# Substitutions in a minibinder against an FeS cluster biogenesis protein

The target was the FeS cluster biogenesis domain-containing protein from Halodesulfovibrio.

Target sequence: MFTVTKDARKSLDAHFEDRELASIRIYLAPGGCSGPNLALAMDEPNDDDTVLPADPYTFCINKELLDKTGALTVDIRYEGFVIESANPLGGGGGCSGCGGGCSS

Starting binder sequence: NNDPDALFLLILQIVFRKKSDPGKTVAVTNFIDVRSELDAMRKGMMRTRRQARIAEREDGYVVDRVMAELQPLN

Predicted complex (target, then binder):
Amino acid sequence: MFTVTKDARKSLDAHFEDRELASIRIYLAPGGCSGPNLALAMDEPNDDDTVLPADPYTFCINKELLDKTGALTVDIRYEGFVIESANPLGGGGGCSGCGGGCSS
Amino acid sequence: NNDPDALFLLILQIVFRKKSDPGKTVAVTNFIDVRSELDAMRKGMMRTRRQARIAEREDGYVVDRVMAELQPLN
């Protein structure tokens, strides 16, 4: 599921309503020791992407990344765009530190 | 804000790190119309300071890193 909140849509309208729309890529920006973060860029979809329509806007995201994030929400925090994911983004090295303490 | 005289789009990404929990981060993306590289540096610094003040005041975040890219508007 892909959602663009009312606040985010209003901000996109302010920036892009009267100009040529490029596709907006959601991508994983590598983080330092804090872990990776989702970010936005202007880019066209390729064969490895899934297109996420939010009429009149078009988002794209790498298919493998979407499988990892699950549902996405584009929102506004601190007067800028943020992307929330349903799944934690601790890629390959995520919760490896809990191996010794994890029981079930 | 759109600027009819702008020649570039500044794509400004700010990663915030929570002071009380450094593993907690938030990445914020901005789209800013700018007229030149100098204008981008000035507006980018101003936007970073503004958002840093809000993030620190509301949730105790500090800036971890800033990344910027310019794209021509033509």

Every structure and every effect on binding described here was predicted by computation, and none was measured.

## 1. Glu58 to Asp

Changing Glu58 to Asp in the binder's helix left predicted binding essentially unchanged. Glutamate had only grazed target Tyr78, and aspartate, with the same charge and one methylene less, made no lasting contact. The starting design remained the parent, the best design so far and the basis for the next step.

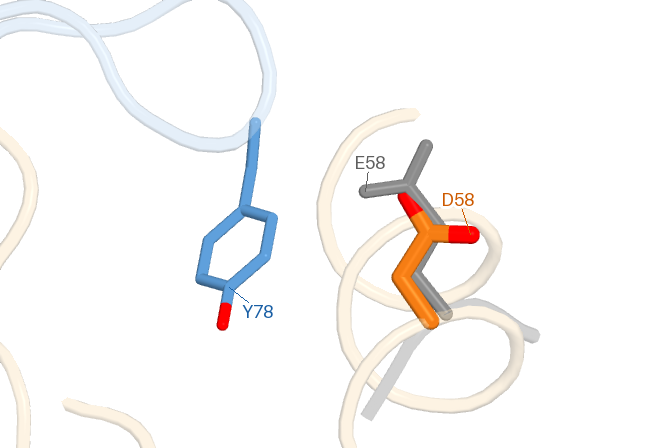
Glu58 to Asp beside target Tyr78, with the old side chain in gray, the new one in orange and the target in blue. Here and below, any dashes link polar atoms that lie close in one sampled model; the text follows the consensus of the predictions, so the two can differ.

## 2. Arg50 to Met

The helix substitution Arg50 to Met was predicted to be neutral and was not kept. Arginine had formed a salt bridge with target Glu79, whereas uncharged methionine found no steady partner. Binder Tyr61 also lost contact with target Tyr78. The salt bridge may have been worth little, as is common where water competes for the charges.

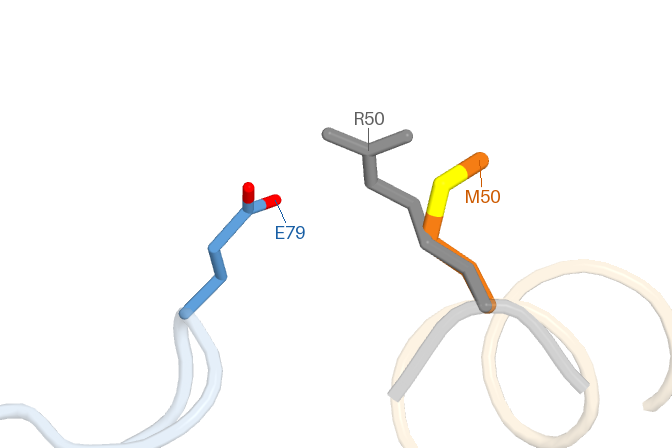
Arg50 to Met, shown with target Glu79.

## 3. Gln13 to Ser

Gln13 to Ser, in the first strand, made little difference to predicted binding, and the parent stayed. Glutamine had hydrogen-bonded to target Tyr27 and the backbone of target Leu40; the shorter serine only brushed these residues and Ala39. Binder Leu9 gained contact with target Phe16, while the binder's own Phe16 left target Tyr78. The hydrogen bonds appeared to be either dispensable or offset by the altered packing.

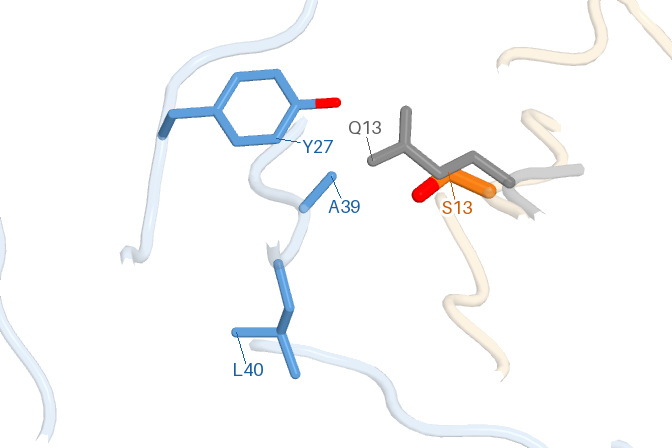
Gln13 to Ser near target Tyr27, Ala39 and Leu40.

## 4. Thr29 to Val and Asp33 to Tyr

Together, Thr29 to Val and Asp33 to Tyr in the second strand caused a large predicted loss and were discarded. Binder Thr29 had rested against target Leu40, hydrogen-bonded to its backbone, and paired main chain to main chain with target Phe81. Binder Asp33 had formed a salt bridge with target Arg19. The variant could not be placed reliably on the target. Removing the hydroxyl, replacing the charge with a bulky ring, or both could have been responsible.

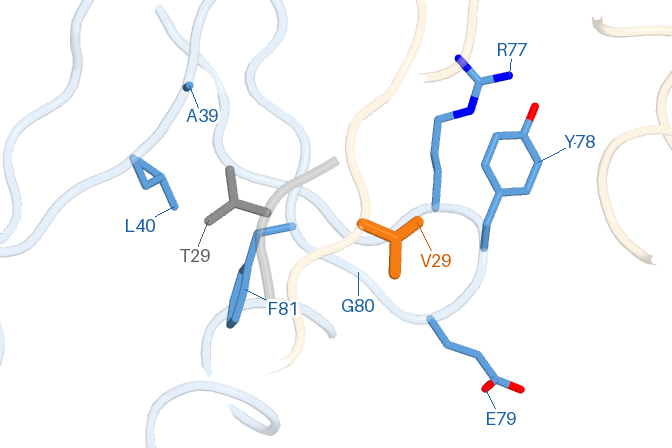
Thr29 to Val, overlaid on the parent's pose, with target residues including Leu40 and Phe81.

## 5. Ile11 to Met and Ile54 to Leu

Predicted binding held steady with Ile11 to Met in the first strand and Ile54 to Leu in the helix, and neither was retained. Methionine preserved the contact with target Met42 and also reached Ala41, while leucine lay against target Tyr78 and Glu79 as isoleucine had. Binder Glu58 gained packing with target Tyr78, and binder Tyr61 lost it. Both substituted sites seemed to accept another nonpolar side chain of similar size.

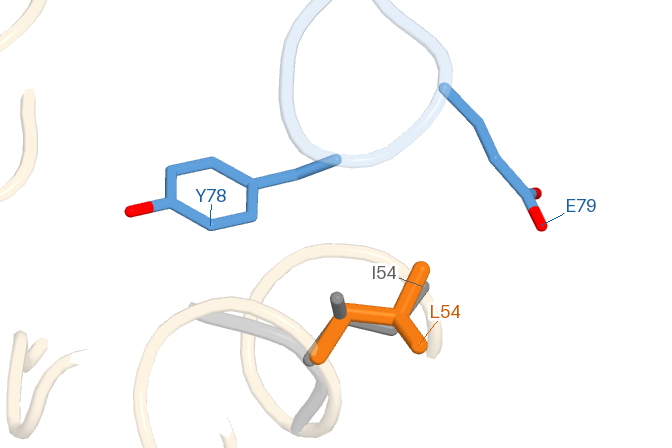
Ile54 to Leu beside target Tyr78 and Glu79.

## 6. Ala27 to Pro and Asp59 to Lys

Ala27 to Pro in the second strand, combined with Asp59 to Lys in the helix, was predicted to diminish binding sharply, so the parent stood. Alanine had touched target Asn37. Aspartate had formed a salt bridge with target Arg77 and had both hydrogen-bonded to and leaned against target Tyr78. No dependable complex emerged for the variant. Either change was a plausible cause: proline lacks the amide hydrogen used in strand pairing, and lysine would bring a positive charge toward the arginine.

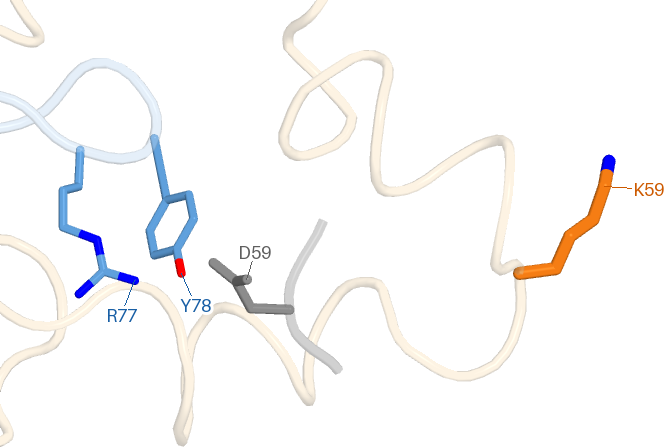
Asp59 to Lys, overlaid on the parent's pose, with target Arg77 and Tyr78.

## 7. Thr29 to Ile

On its own, Thr29 to Ile produced a large predicted loss and was dropped. The second strand's contacts with target Leu40 and Phe81 gave way to an uncertain binding arrangement. Isoleucine, like the valine of step 4, retains threonine's branching but lacks its hydroxyl. The shared outcome suggested that the hydrogen bond to the target Leu40 backbone mattered, although isoleucine's extra bulk may also have interfered.

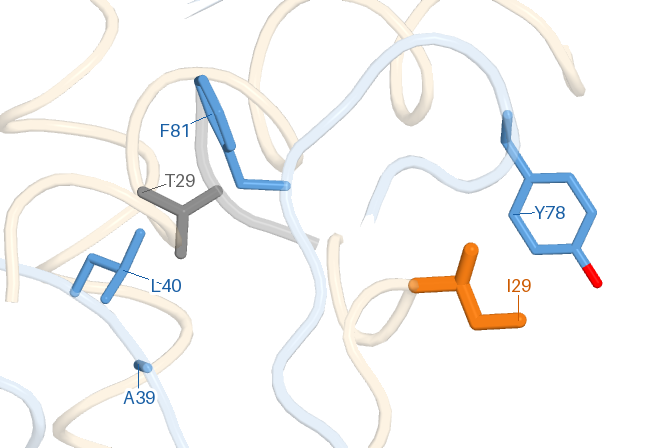
Thr29 to Ile, superimposed on the parent's pose, with target Ala39, Leu40, Tyr78 and Phe81.

## 8. Pro22 to Ala and Ala55 to Leu

Pro22 to Ala in a loop and Ala55 to Leu in the helix were jointly predicted to diminish binding greatly, and neither was kept. Proline had only skimmed target Ser34, and alanine had sat against target Tyr78; the variant had no well-defined position on the target. Leucine might have crowded the tyrosine, or the loop might have needed proline's rigidity, but the pairing left these possibilities unresolved.

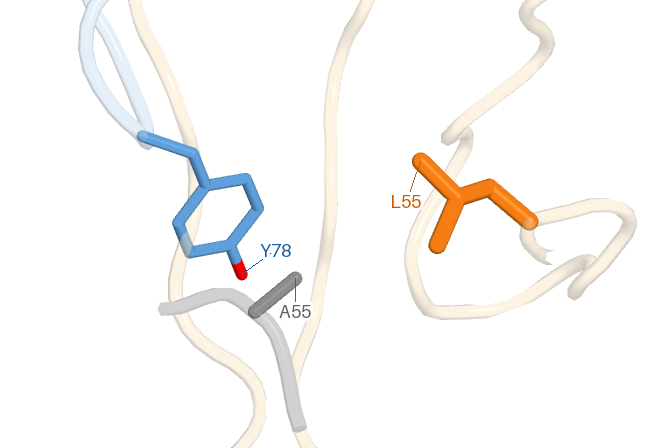
Ala55 to Leu, overlaid on the parent's pose, beside target Tyr78.

## 9. Asn30 to Arg

Asn30 to Arg, in the second strand, brought no appreciable predicted change and was not carried forward. Asparagine had made glancing contact with target Glu79 and Gly80, whereas arginine hydrogen-bonded to the Glu79 backbone. That glutamate also gained a salt bridge with binder Arg47 and packing from binder Arg50 and Gln51, but its backbone lost a hydrogen bond to Gln51. As in step 2, rearranging contacts around this target residue seemed to matter little.

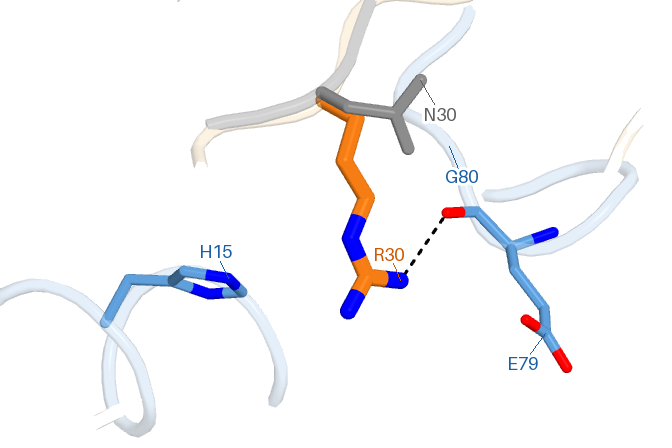
Asn30 to Arg with target His15, Glu79 and Gly80.

## 10. Phe16 to Tyr and Ala55 to Ile

With Phe16 to Tyr in the binder's first strand and Ala55 to Ile in its helix, predicted binding roughly matched that of the parent, which was retained. The new tyrosine lost phenylalanine's contact with target Tyr78, while isoleucine maintained alanine's. Among other shifts, the backbones of binder Asp3 and Gly23 gained hydrogen bonds to target Arg19 and Ser34, respectively, and binder Tyr61 left target Tyr78. Position 55 could thus hold a larger residue here, making size alone an unlikely explanation for step 8.

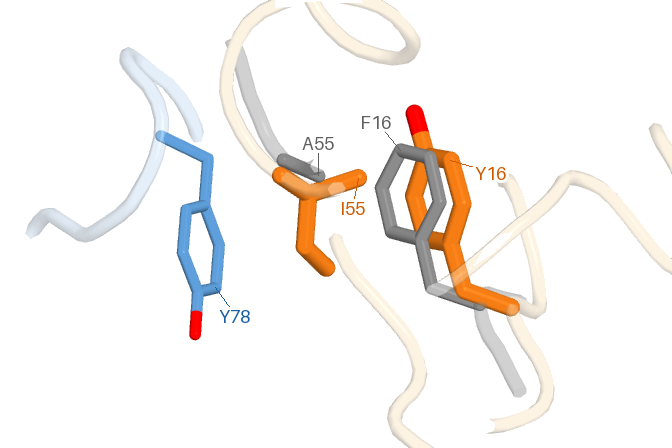
Ala55 to Ile and Phe16 to Tyr, shown with target Tyr78.

## 11. Tyr61 to Phe

A large predicted loss followed Tyr61 to Phe in the third strand, and the substitution was rejected. Tyrosine had lain against target Tyr78, and without its hydroxyl the binder could not be positioned with confidence. That contact did not explain the result, since it had vanished harmlessly in steps 2, 5 and 10. The hydroxyl may instead have supported the binder's own structure.

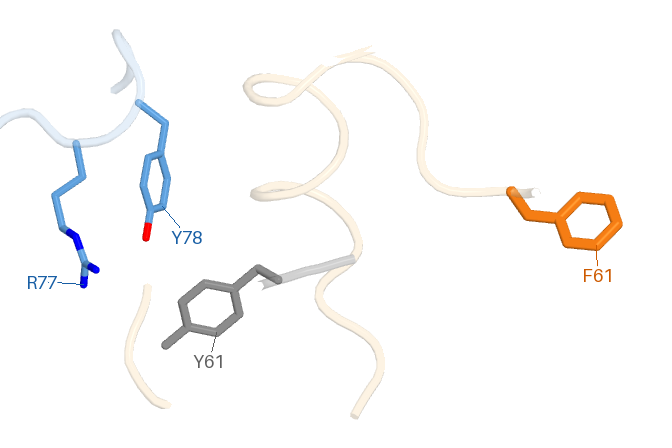
Tyr61 to Phe, superimposed on the parent's pose, with target Arg77 and Tyr78.

## 12. Tyr61 to Asp and Arg65 to Ser

Tyr61 to Asp and Arg65 to Ser, both in the third strand, were predicted to diminish binding severely and were set aside. In the parent, the tyrosine met target Tyr78 and the arginine lightly touched target Pro30; the variant yielded no trustworthy complex. In light of step 11, removal of the tyrosine was a plausible cause, though a contribution from the serine could not be excluded.

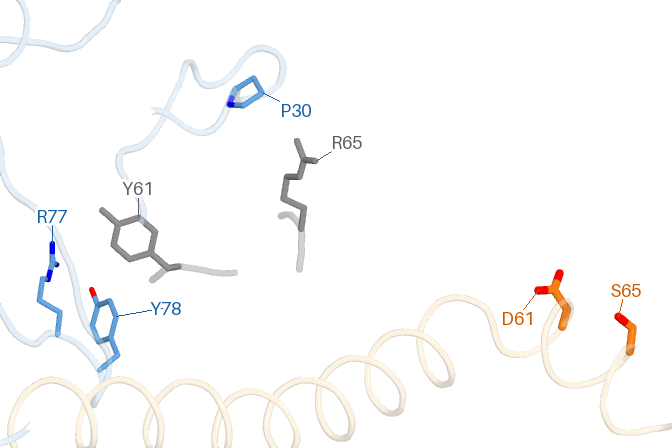
Tyr61 to Asp and Arg65 to Ser, overlaid on the parent's pose, with target Pro30, Arg77 and Tyr78.

## 13. Ala27 to Thr

Ala27 to Thr left predicted binding about where it was, and the parent remained. Threonine sat against target Asn37 just as alanine had, without adding a partner. This second-strand site apparently had room for a somewhat larger residue, and threonine, unlike proline, is well suited to an extended backbone.

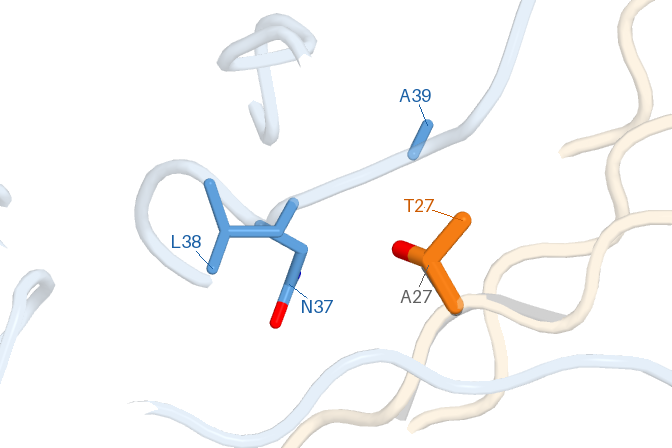
Ala27 to Thr alongside target Asn37, Leu38 and Ala39.

## 14. Asn1 to Ser

Asn1 to Ser, in the binder's amino-terminal loop, was predicted to boost binding, and the variant became the parent. Asparagine had brushed target His15, while serine made similarly faint contact with Ala14 in the same target helix. Binder Asn2 lost its hydrogen bond to the backbone of target Ala14. These contacts offered no clear explanation for the gain.

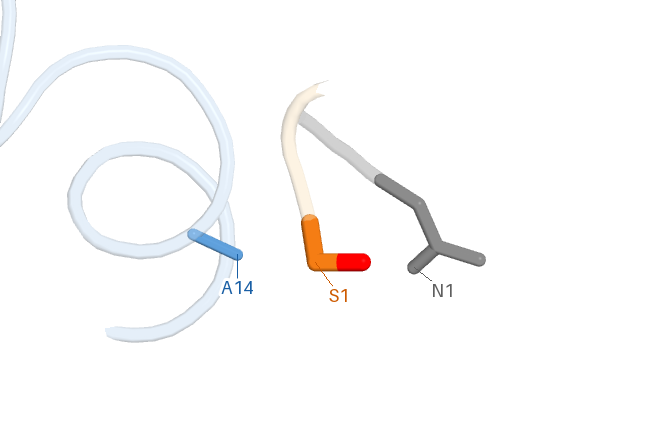
Asn1 to Ser near target Ala14.

## 15. Phe31 to Ala

Phe31 to Ala, in the second strand, gave a large predicted loss against the new parent and was discarded. The ring had nestled among target His15, Phe16, Leu40, Met42 and Phe81, while the residue's backbone hydrogen-bonded to His15. With alanine, no reliable binding mode was found. A methyl group could fill little of this largely hydrophobic pocket, which suggested that the ring had served as an anchor.

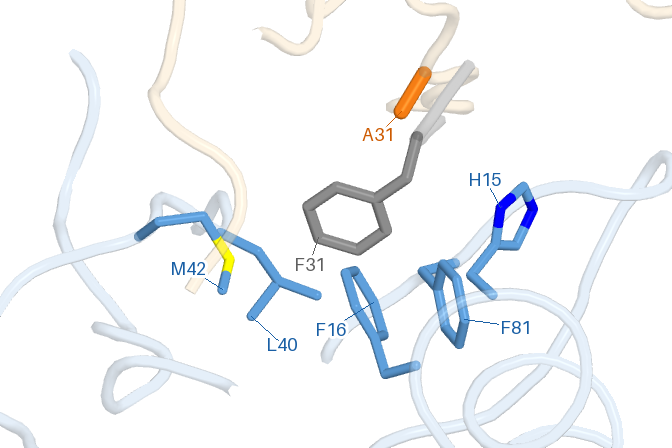
Phe31 to Ala, overlaid on the parent's pose, among target His15, Phe16, Leu40, Met42 and Phe81.

## 16. Ala27 to Leu and Arg65 to Leu

Ala27 to Leu in the second strand and Arg65 to Leu in the third produced a predicted gain, and both joined Ser1 in the next parent. Binder Leu27 kept the contact with target Asn37 and extended to Ala39. Arginine had skirted target Pro30, Gly31 and Gly32, whereas Leu65 made no persistent contact. Relative to the parent, binder Ile11 gained packing with target Met42, and binder Gln13 gained hydrogen bonds to target Tyr27 and the Leu40 backbone, all contacts also seen in the starting design.

The longer nonpolar side chain at position 27 may have covered the target strand better than alanine or threonine could. Neither leucine was tested alone, however, so the credit belonged to the pair.

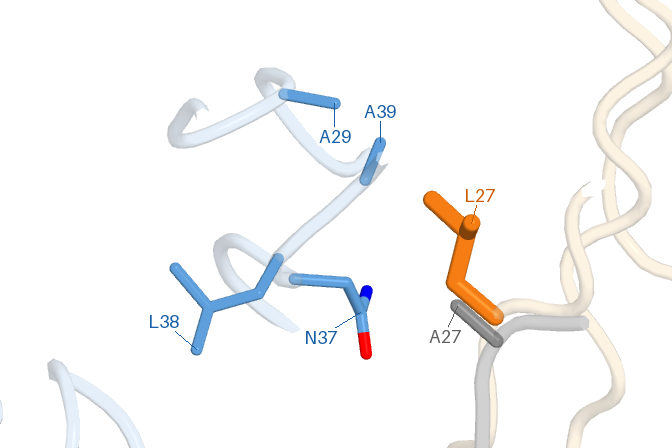
Ala27 to Leu with target Ala29, Asn37, Leu38 and Ala39.

## 17. Thr25 to Gln

The second-strand substitution Thr25 to Gln had no clear effect on predicted binding and was not adopted. Threonine had touched target Ser34 and hydrogen-bonded to Asn37; glutamine lay against both and bonded instead to the backbone of target Gly35. Binder Val26 gained contact with target Val82 as binder Ile11 lost target Met42. The exchanges appeared to balance.

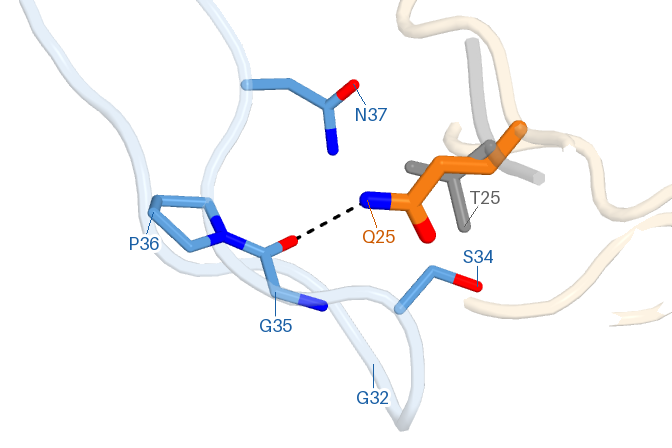
Thr25 to Gln with target residues including Ser34, Gly35 and Asn37.

## 18. Lys24 to Ser

Lys24 to Ser, also in the second strand, was neutral for predicted binding, so lysine stayed. Neither side chain engaged the target consistently, which probably explained why length and charge could be removed without cost. Binder Tyr61 gained contact with target Tyr78, to no evident benefit.

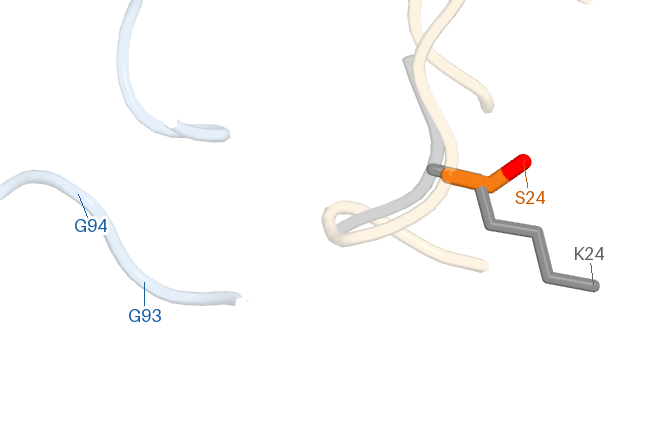
Lys24 to Ser, shown with target Gly93 and Gly94.

## 19. Glu58 to Asp

Repeated on the current parent, Glu58 to Asp again left predicted binding much the same and was not kept. As in step 1, shortening this helix side chain removed only a marginal contact with target Tyr78. The intervening substitutions had apparently made the position no more important.

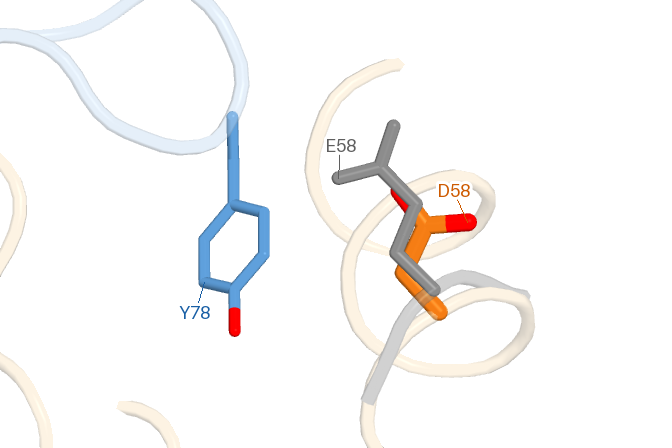
Glu58 to Asp beside target Tyr78.

## The final design and what the target favored

The best design came from step 16 and carried Asn1 to Ser, Ala27 to Leu and Arg65 to Leu. It showed a large predicted gain over the start, with a confidently modelled interface.

Final binder sequence: SNDPDALFLLILQIVFRKKSDPGKTVLVTNFIDVRSELDAMRKGMMRTRRQARIAEREDGYVVDLVMAELQPLN

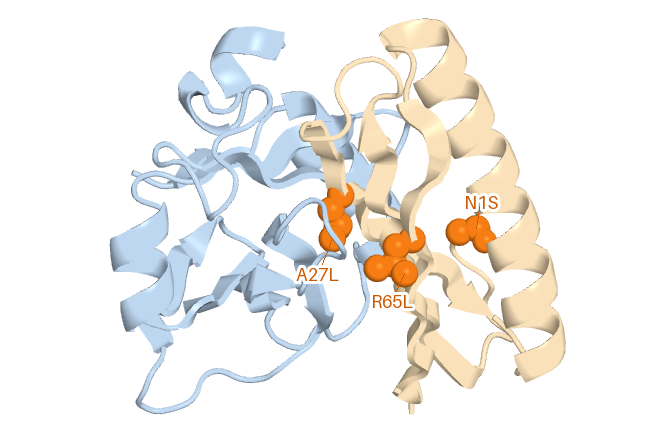
The whole final complex, with the target in pale blue, the binder in pale orange and the side chains that differ from the start as orange spheres.

The predictions favored a binder that kept its second strand closely fitted to the target. This meant a large hydrophobic side chain, phenylalanine, at binder position 31 to occupy the pocket of target Phe16, Leu40, Met42 and Phe81, and threonine at position 29 to offer a hydroxyl to the target Leu40 backbone. Leucine at binder position 27, spanning target Asn37 and Ala39, was favored in combination with leucine at 65. Serine was preferred at position 1, for reasons the contacts did not reveal.

A second patch centered on target Tyr78, surrounded by binder Phe16, Gln51, Ile54, Ala55 and Asp59. Here the predictions accepted nonpolar alternatives, leucine at 54 and isoleucine at 55, and favored keeping binder Tyr61 complete with its hydroxyl. The substitutions tried at binder positions 11, 13, 16, 24, 25, 30, 50 and 58 changed little, even when they added contacts.

The clearest changes to avoid, according to the predictions, were shrinking binder Phe31, making Thr29 nonpolar and replacing Tyr61. Proline at 27 with lysine at 59, and alanine at 22 with leucine at 55, were disfavored as pairs, with the share of each substitution unresolved.